The target is a CHRD domain-containing protein from Bacteroidota. Its binding site is a face of beta strands, edged by loops, that mixes small and nonpolar side chains with polar and positively charged ones.

Target sequence: MFLFSGCSPESQGVTSDEELRAHSKKRTYTTSLNGRNEVPSNESKGAGVAIVKISKDGNSIWYKVNTANVDDVWGAHFHLAPEGSNGGVVAALYANPDQPSGPANGVLAQGVITAEDVVGALAGDLDALIQAINDGMIYVNVHTEGIPSGELRGQL

Starting binder, a helical miniprotein of 67 residues: QKEYTLDEPIEILAKLYAKYIEKYGAKKAEKFYKEFAENLDIAVEDEGNEDALEFMRALVEKYLKEQ

Co-folded model of the target and the binder:
């Protein structure tokens, strides 16, 4: 006797609790990048735009960083800290310490972060990184040879 | 064939923002960016929508002309 011949349950017509929660979660973040947002602020005339999209399933974060009027970028990162404070690297978005970019006018970096790309205080924990983004605890910055501590910054 | 993307509008936005920083300083340029950011957020959220991409491109062209 088995199995079924079964009835199929009806499961349509209603939005699940998970679907409702997914619609309420913010998954897209954008920010300007500039020198005034760095800590301490600097006088860079450069600028950038960072775009971050958290996947619907929560298993990846897509990012894109554009810059203008900056030179010799060797790194760009997500850092863990609130606005106005400095914190450690939790993901690399661009890393070329041996051959910096030269003039960087356009797309600096674009890619996808998964749990194995998360480092530092949140190492391996993509859910913690996503929560930190949602809580306003993640900033993007851009490191150049001219200002190695960070030339451009923006909070997600 | 070319597809509509946000690549060119975002590149132009970064360049406009840099020009605003040079001309007005970063504090005033941030006010410009925040007004622009609302439309950028809409276009990014609705990625793949050709109307949203065209709106973003038109907005960038408007701000280029107002420079």

All structures and binding outcomes here are computed, and none has been measured. Each variant is built on and compared with the parent, the best design so far. At the start, binder helix 1 lies along target A47, V49, N66 and A68, while helix 2 runs from target R36 past S32 and T30 to K53.

In the model, I21Y+K27D+Y33D appears to compromise binding severely. In the parent, binder I21 rests on target K45 and A47, K27 sits near the like charge of target R36, and Y33 covers target T31 and S32. The variant has no reliable pose, so its contacts cannot be read. Aspartate at 27 should relieve the repulsion, but losing the ring at 33 or crowding position 21 may outweigh that.

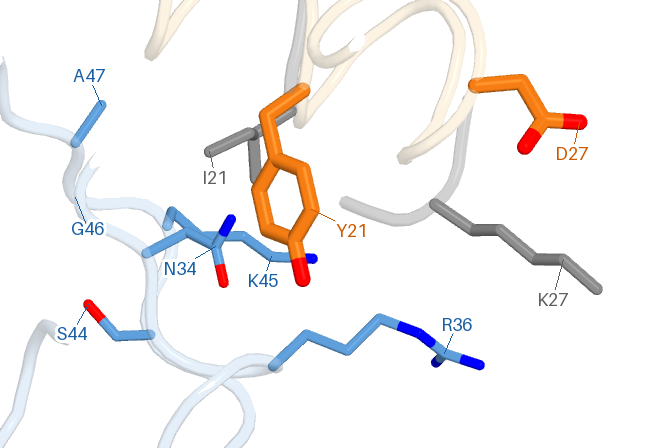
I21Y and K27D laid onto the parent's pose near target R36, K45 and A47, with old side chains gray, new ones orange and target residues blue. Throughout, dashed lines are the polar contacts of just the one model drawn; a bond that most other predictions lack is treated as absent in the text.

E11L is predicted to weaken binding greatly. Leucine lies against target G106 just as glutamate did, and binder Y33 even gains a hydrogen bond to the backbone of target S32. The contacts do not explain the loss, though a polar side chain may be better suited beside target N66 and N105.

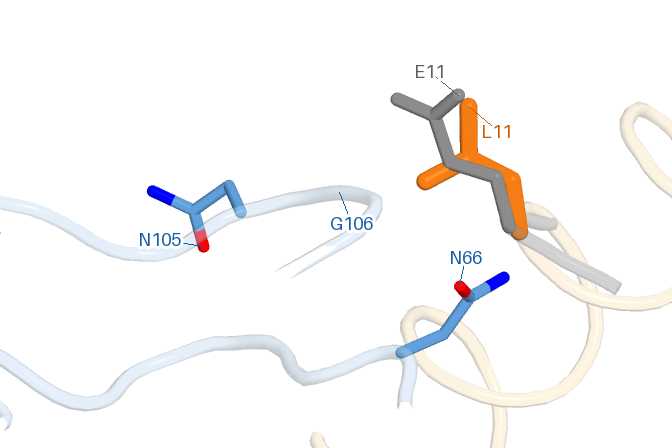
E11L beside target N66, N105 and G106.

A14H+Y33Q+D41T is expected to leave the complex much weaker. Binder A14 only grazes the target patch around V49 and N66, Y33 lies on target T31 and S32, and D41 hydrogen-bonds to target T30. No dependable pose emerges for the replacements. Histidine may fit the patch poorly, but the other changes could be equally responsible.

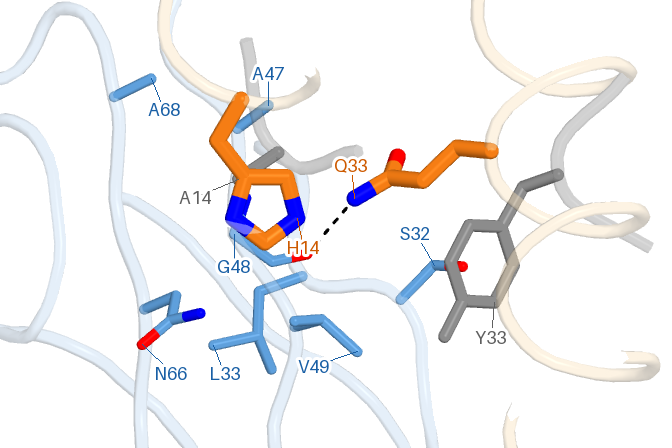
Y33Q and A14H near target S32, A47, V49 and N66.

By prediction, A14V+K15Q appears to boost binding. Where alanine hardly reached, binder V14 now packs against target A47, G48, V49, N66, T67 and A68. Binder Q15 keeps little of lysine's contact with target A68, and I10 and L13 lose touch with target V49. Valine's compact branch probably supplies the gain by filling a shallow hollow, although neither change is tested alone. This variant becomes the parent.

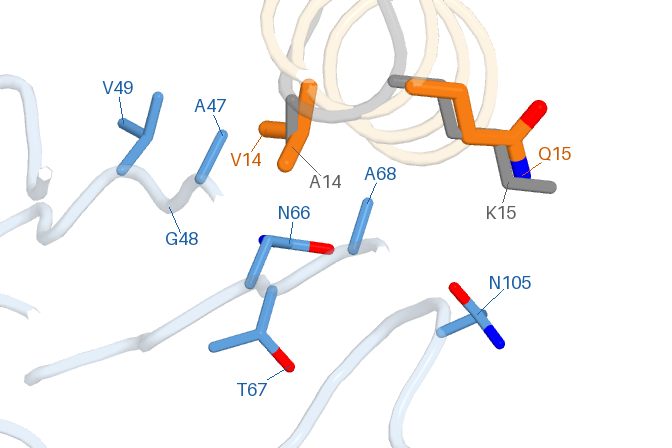
A14V and K15Q by target A47, G48, V49, N66, T67 and A68.

A26V has no clear effect on predicted binding. Valine keeps alanine's contact with target R36 and also reaches target N34, while binder E45 picks up a salt bridge to target R27. Added contacts need not yield a better design, and the parent stays.

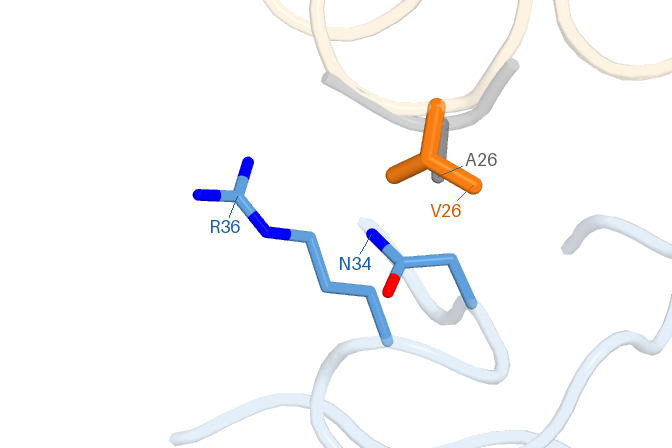
A26V next to target N34 and R36.

Note that E11D+I21V+L40A is expected to weaken the complex sharply. Binder D11 forms a hydrogen bond with target N66, which glutamate only brushed. However, V21 holds target K45 without A47, and A40 falls short of target T30. Binder I10 and V14 also shed contacts. Trimming two nonpolar side chains plausibly costs more than the new bond returns.

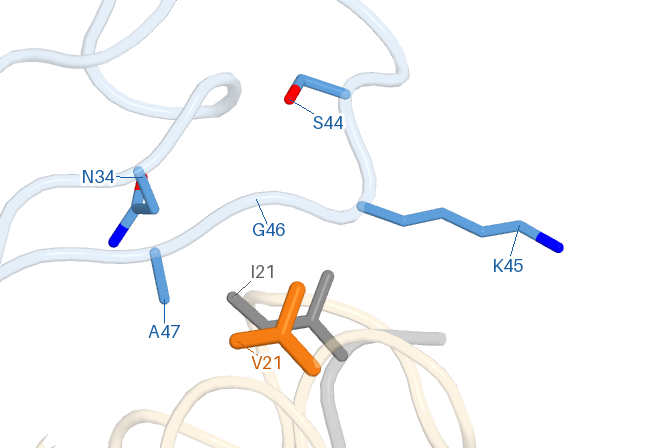
I21V near target K45 and A47.

According to the model, D7E+I10Y+V14Q appears to compromise binding badly. In the parent, binder D7 pairs with target K64, I10 lies on target I51 and N66, and V14 fills its hollow. The variant's placement is too uncertain to interpret. Longer side chains at 10 and 14 may keep the helix from seating against the strands.

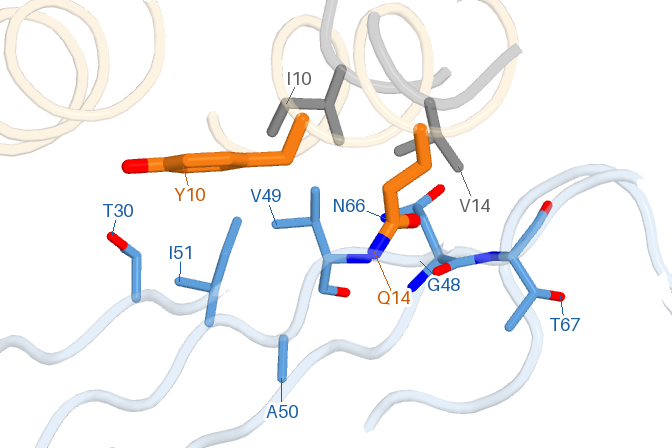
V14Q and I10Y superimposed on the parent's pose near target V49, I51 and N66.

A26V+D41E+E54N improves predicted binding. Binder D41 offered a hydrogen bond to target T30. The longer E41 bonds to both the side chain and backbone of T30, packs against target T28 and T30, and reaches target K26 for a salt bridge. Binder V26 again meets target N34 and R36, while N54, like the glutamate before it, stays off the target.

Elsewhere, binder E11 and Y33 gain hydrogen bonds to target N66 and T30, and L40 reaches target I51, although helix 1 loses some packing on target G48 and A68. Since A26V alone made little difference, D41E is the likeliest contributor, but it is not isolated. All three changes carry forward.

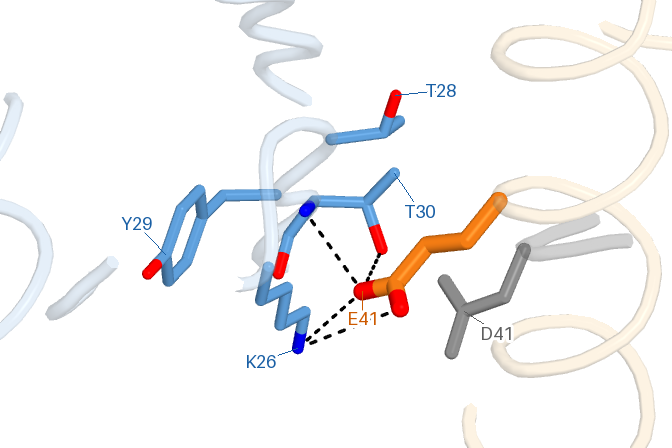
D41E with target K26, T28, Y29 and T30.

Q15Y+Y17F+L40M is expected to destabilize the complex considerably. Binder Q15 has no lasting target contact, Y17 lies on target S32 and A47 and hydrogen-bonds to N34, and L40 covers target T30 and I51. Phenylalanine cannot make that hydrogen bond, which may matter, but with no trustworthy pose the cause remains open.

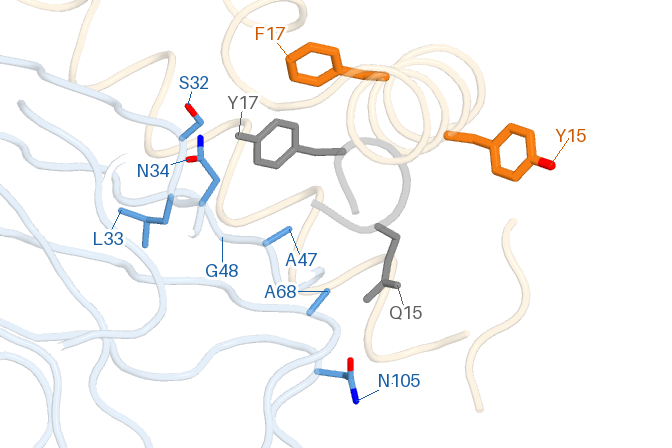
Y17F and Q15Y overlaid on the parent's pose near target S32, N34, A47 and A68.

In the calculation, P9L appears to boost binding. Neither residue at binder position 9 makes steady contact with the target, yet L13 regains target V49 and V14 regains target G48. Proline lacks the backbone NH used in helical hydrogen bonding, so leucine may let helix 1 settle better against the strands. P9L joins the parent.

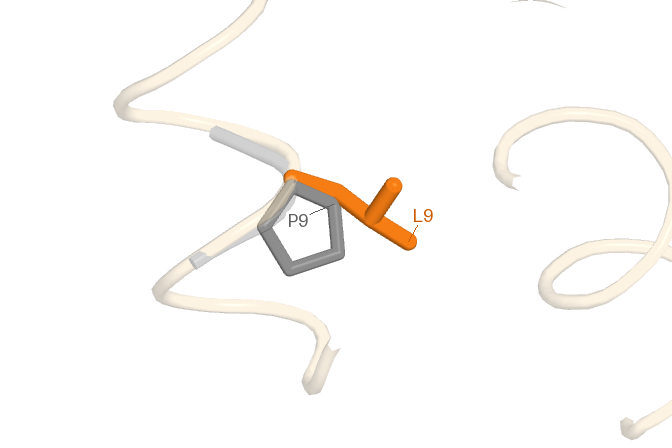
P9L, with no target residue close enough to draw.

Y33F leaves predicted binding about the same. Phenylalanine gives up tyrosine's hydrogen bonds to target T30 and the backbone of T31, but still packs against target T31, S32 and V49. The ring therefore seems to matter more than its hydroxyl. The parent keeps tyrosine.

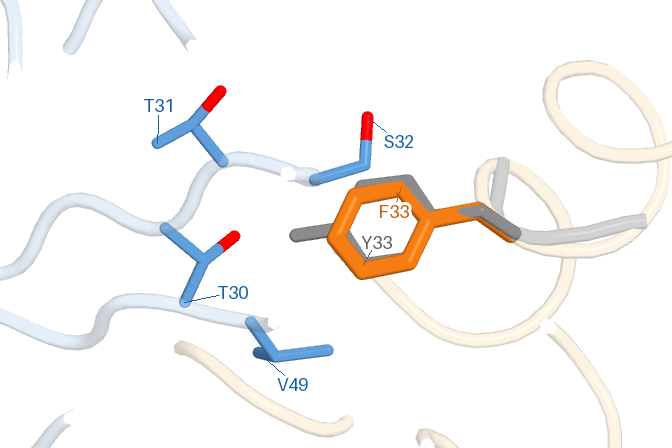
Y33F against target T30, T31, S32 and V49.

Note that A37T+L40N is expected to weaken the complex substantially. Binder position 37 only skims target T30 with either residue, while N40 loses leucine's hold on target T30 and I51. The pose shifts: binder K27 approaches the like charge of target R36, I21 leaves target K45, and Y33 leaves target V49. A new hydrogen bond from binder E30 to target N34 does not compensate. Losing nonpolar packing at 40 is a plausible cause.

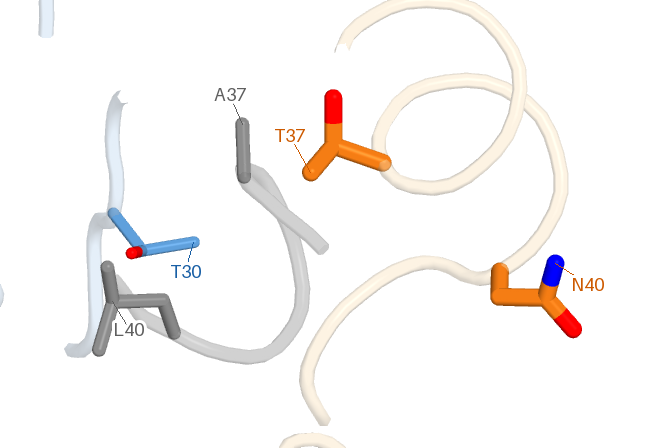
L40N and A37T near target T30, with the parent laid onto the new pose.

As modelled, E22W+Y33L+V44E appears to compromise binding heavily. Binder W22 packs on target K45, which glutamate scarcely touched, and E44 gains a salt bridge to target K53. But E44 loses valine's packing on target T28 and K53, and L33 keeps only target S32 among tyrosine's partners. Binder E11 and L13 lose their contacts too. The lost ring and a charge placed beside nonpolar target I51 could each contribute.

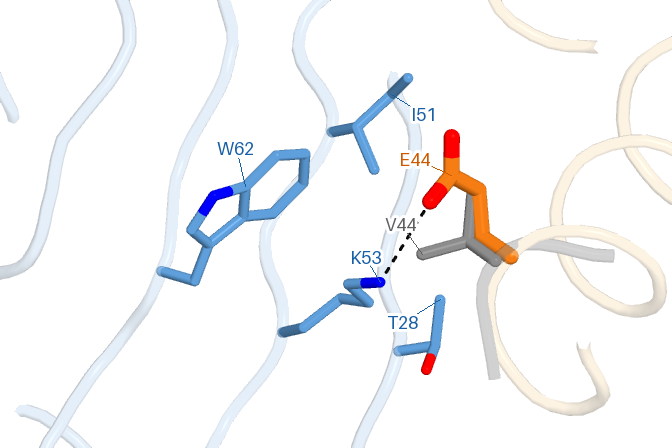
V44E among target T28, I51, K53 and W62.

E45Y has little effect on predicted binding. Binder E45 hydrogen-bonds to target T28 and, through its backbone, to K53, whereas tyrosine only grazes them and target R27. Binder E11 also loses its bond to target N66, and L13 leaves target V49. These contacts seem individually dispensable, and the parent is retained.

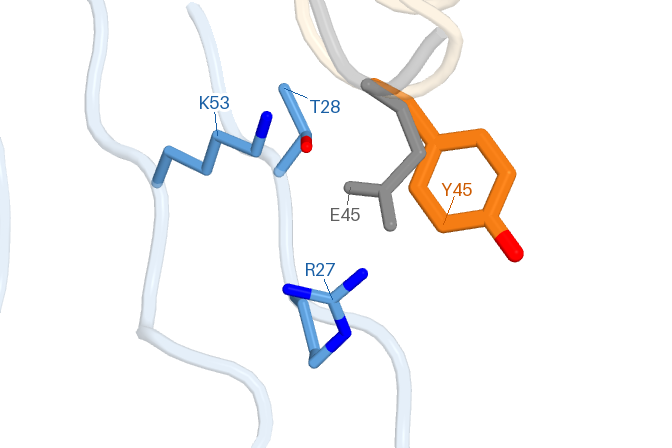
E45Y near target R27, T28 and K53.

L13N is expected to leave the complex essentially unchanged. Leucine packs against target V49, which asparagine hardly reaches. That contact has come and gone in other variants, consistent with a minor role. The parent keeps L13.

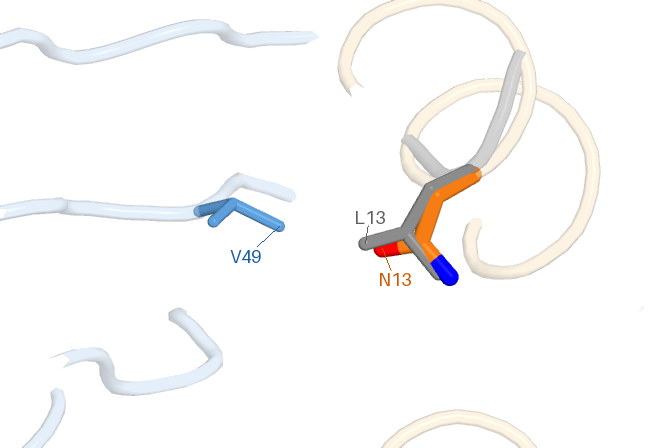
L13N beside target V49.

In the prediction, D7W+V14W+V26D appears to compromise binding severely. Binder W7 trades the salt bridge with target K64 for packing on W62 and K64. D26 gains a salt bridge to target R36 but leaves N34. W14 touches all of valine's partners plus target A68, yet binder I10 loses target N66, and L13 and Y33 lose target V49. The large ring at 14 may prop its neighbors away, though the lost charge pair at 7 could also count.

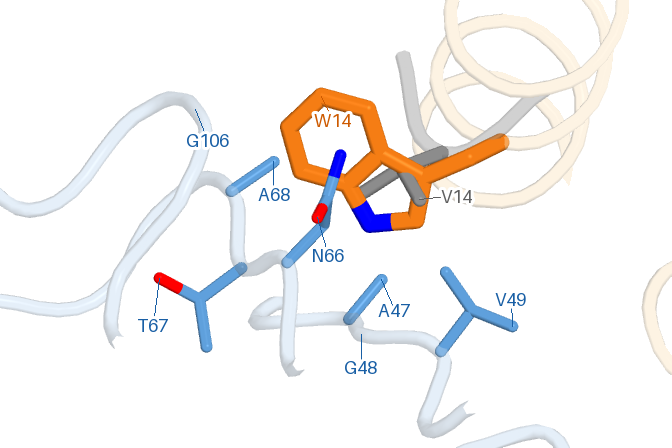
V14W over target G48, V49, N66, T67 and A68.

I10L makes no real difference to predicted binding. Leucine keeps isoleucine's contacts with target I51 and N66 and adds V49 and K64, while binder L13 loses target V49 and V14 loses target G48. The similar side chain seems to redistribute packing without a net gain, so I10 stays.

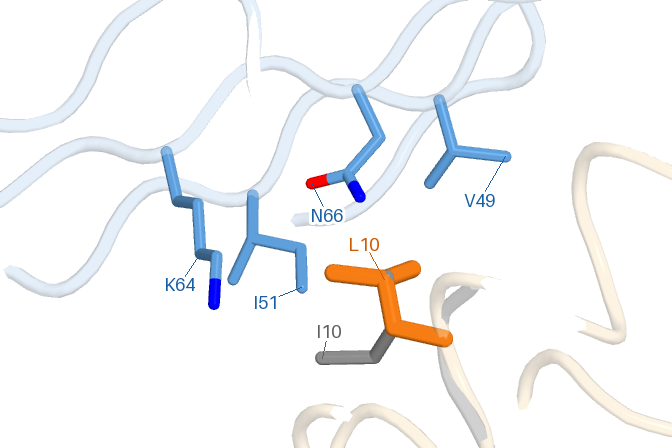
I10L among target V49, I51, K64 and N66.

Note that V14K is expected to weaken the complex drastically. Valine nestles against target G48, V49, N66 and T67, whereas the lysine variant finds no convincing pose. This single change shows how sensitive binder position 14 is. A long, charged side chain probably cannot fit a shallow hollow that offers no acidic partner.

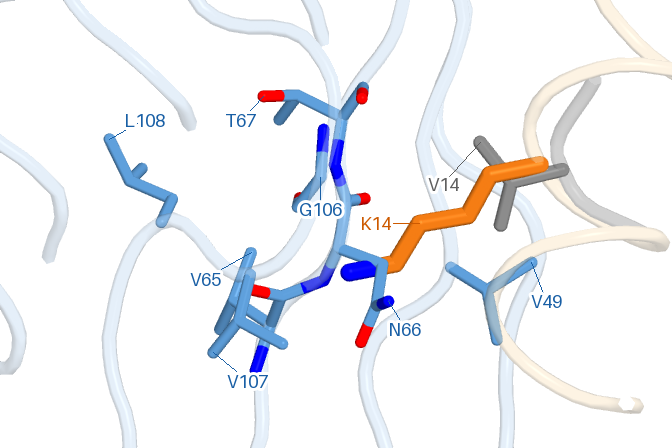
V14K laid onto the parent's pose near target V49, N66, T67 and V107.

In the model, E61D appears to be neutral. Binder position 61 lies in helix 3, and neither acid makes lasting contact with the target. The charge is preserved, and the parent stands.

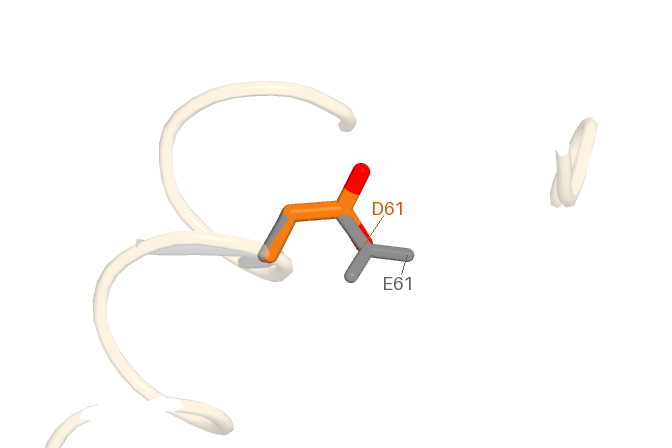
E61D, with no target residue within drawing range.

The best design overall carries P9L+A14V+K15Q+A26V+D41E+E54N. It is predicted to bind far better than the starting binder, and its interface is modelled with confidence.

Final sequence: QKEYTLDELIEILVQLYAKYIEKYGVKKAEKFYKEFAENLEIAVEDEGNEDALNFMRALVEKYLKEQ

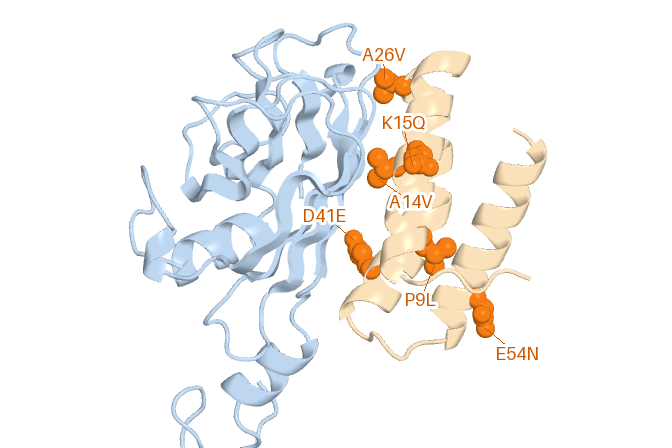
The final complex, with the target pale blue, the binder pale orange and the side chains that differ from the start as orange spheres.

On helix 1, the predictions favor a compact nonpolar residue at binder position 14, with valine fitting against target G48, V49, N66 and T67. Around it they favor isoleucine or leucine at 10 over target I51, glutamate over leucine at 11 beside target N66, and leucine over proline at 9. Binder D7 pairs with target K64, Y17 bonds to target S32 and N34, and I21 covers target K45 and A47. These are reasonable to keep, though none was changed alone.

On helix 2, the predictions favor an aromatic ring at 33 over target T31, S32 and V49, leucine at 40 and valine at 44 near target I51, and a glutamate at 41 that reaches target K26 and T30. Support for these comes mainly from combined changes. Binder positions 13, 26, 45 and 61 tolerate the single replacements tried.

The predictions argue against lysine at 14 and leucine at 11 and, less directly, against other large residues at 14, nonaromatic residues at 33 and replacing L40. An extra salt bridge or hydrogen bond does not rescue the modelled binding of variants that also give up close packing on the strands.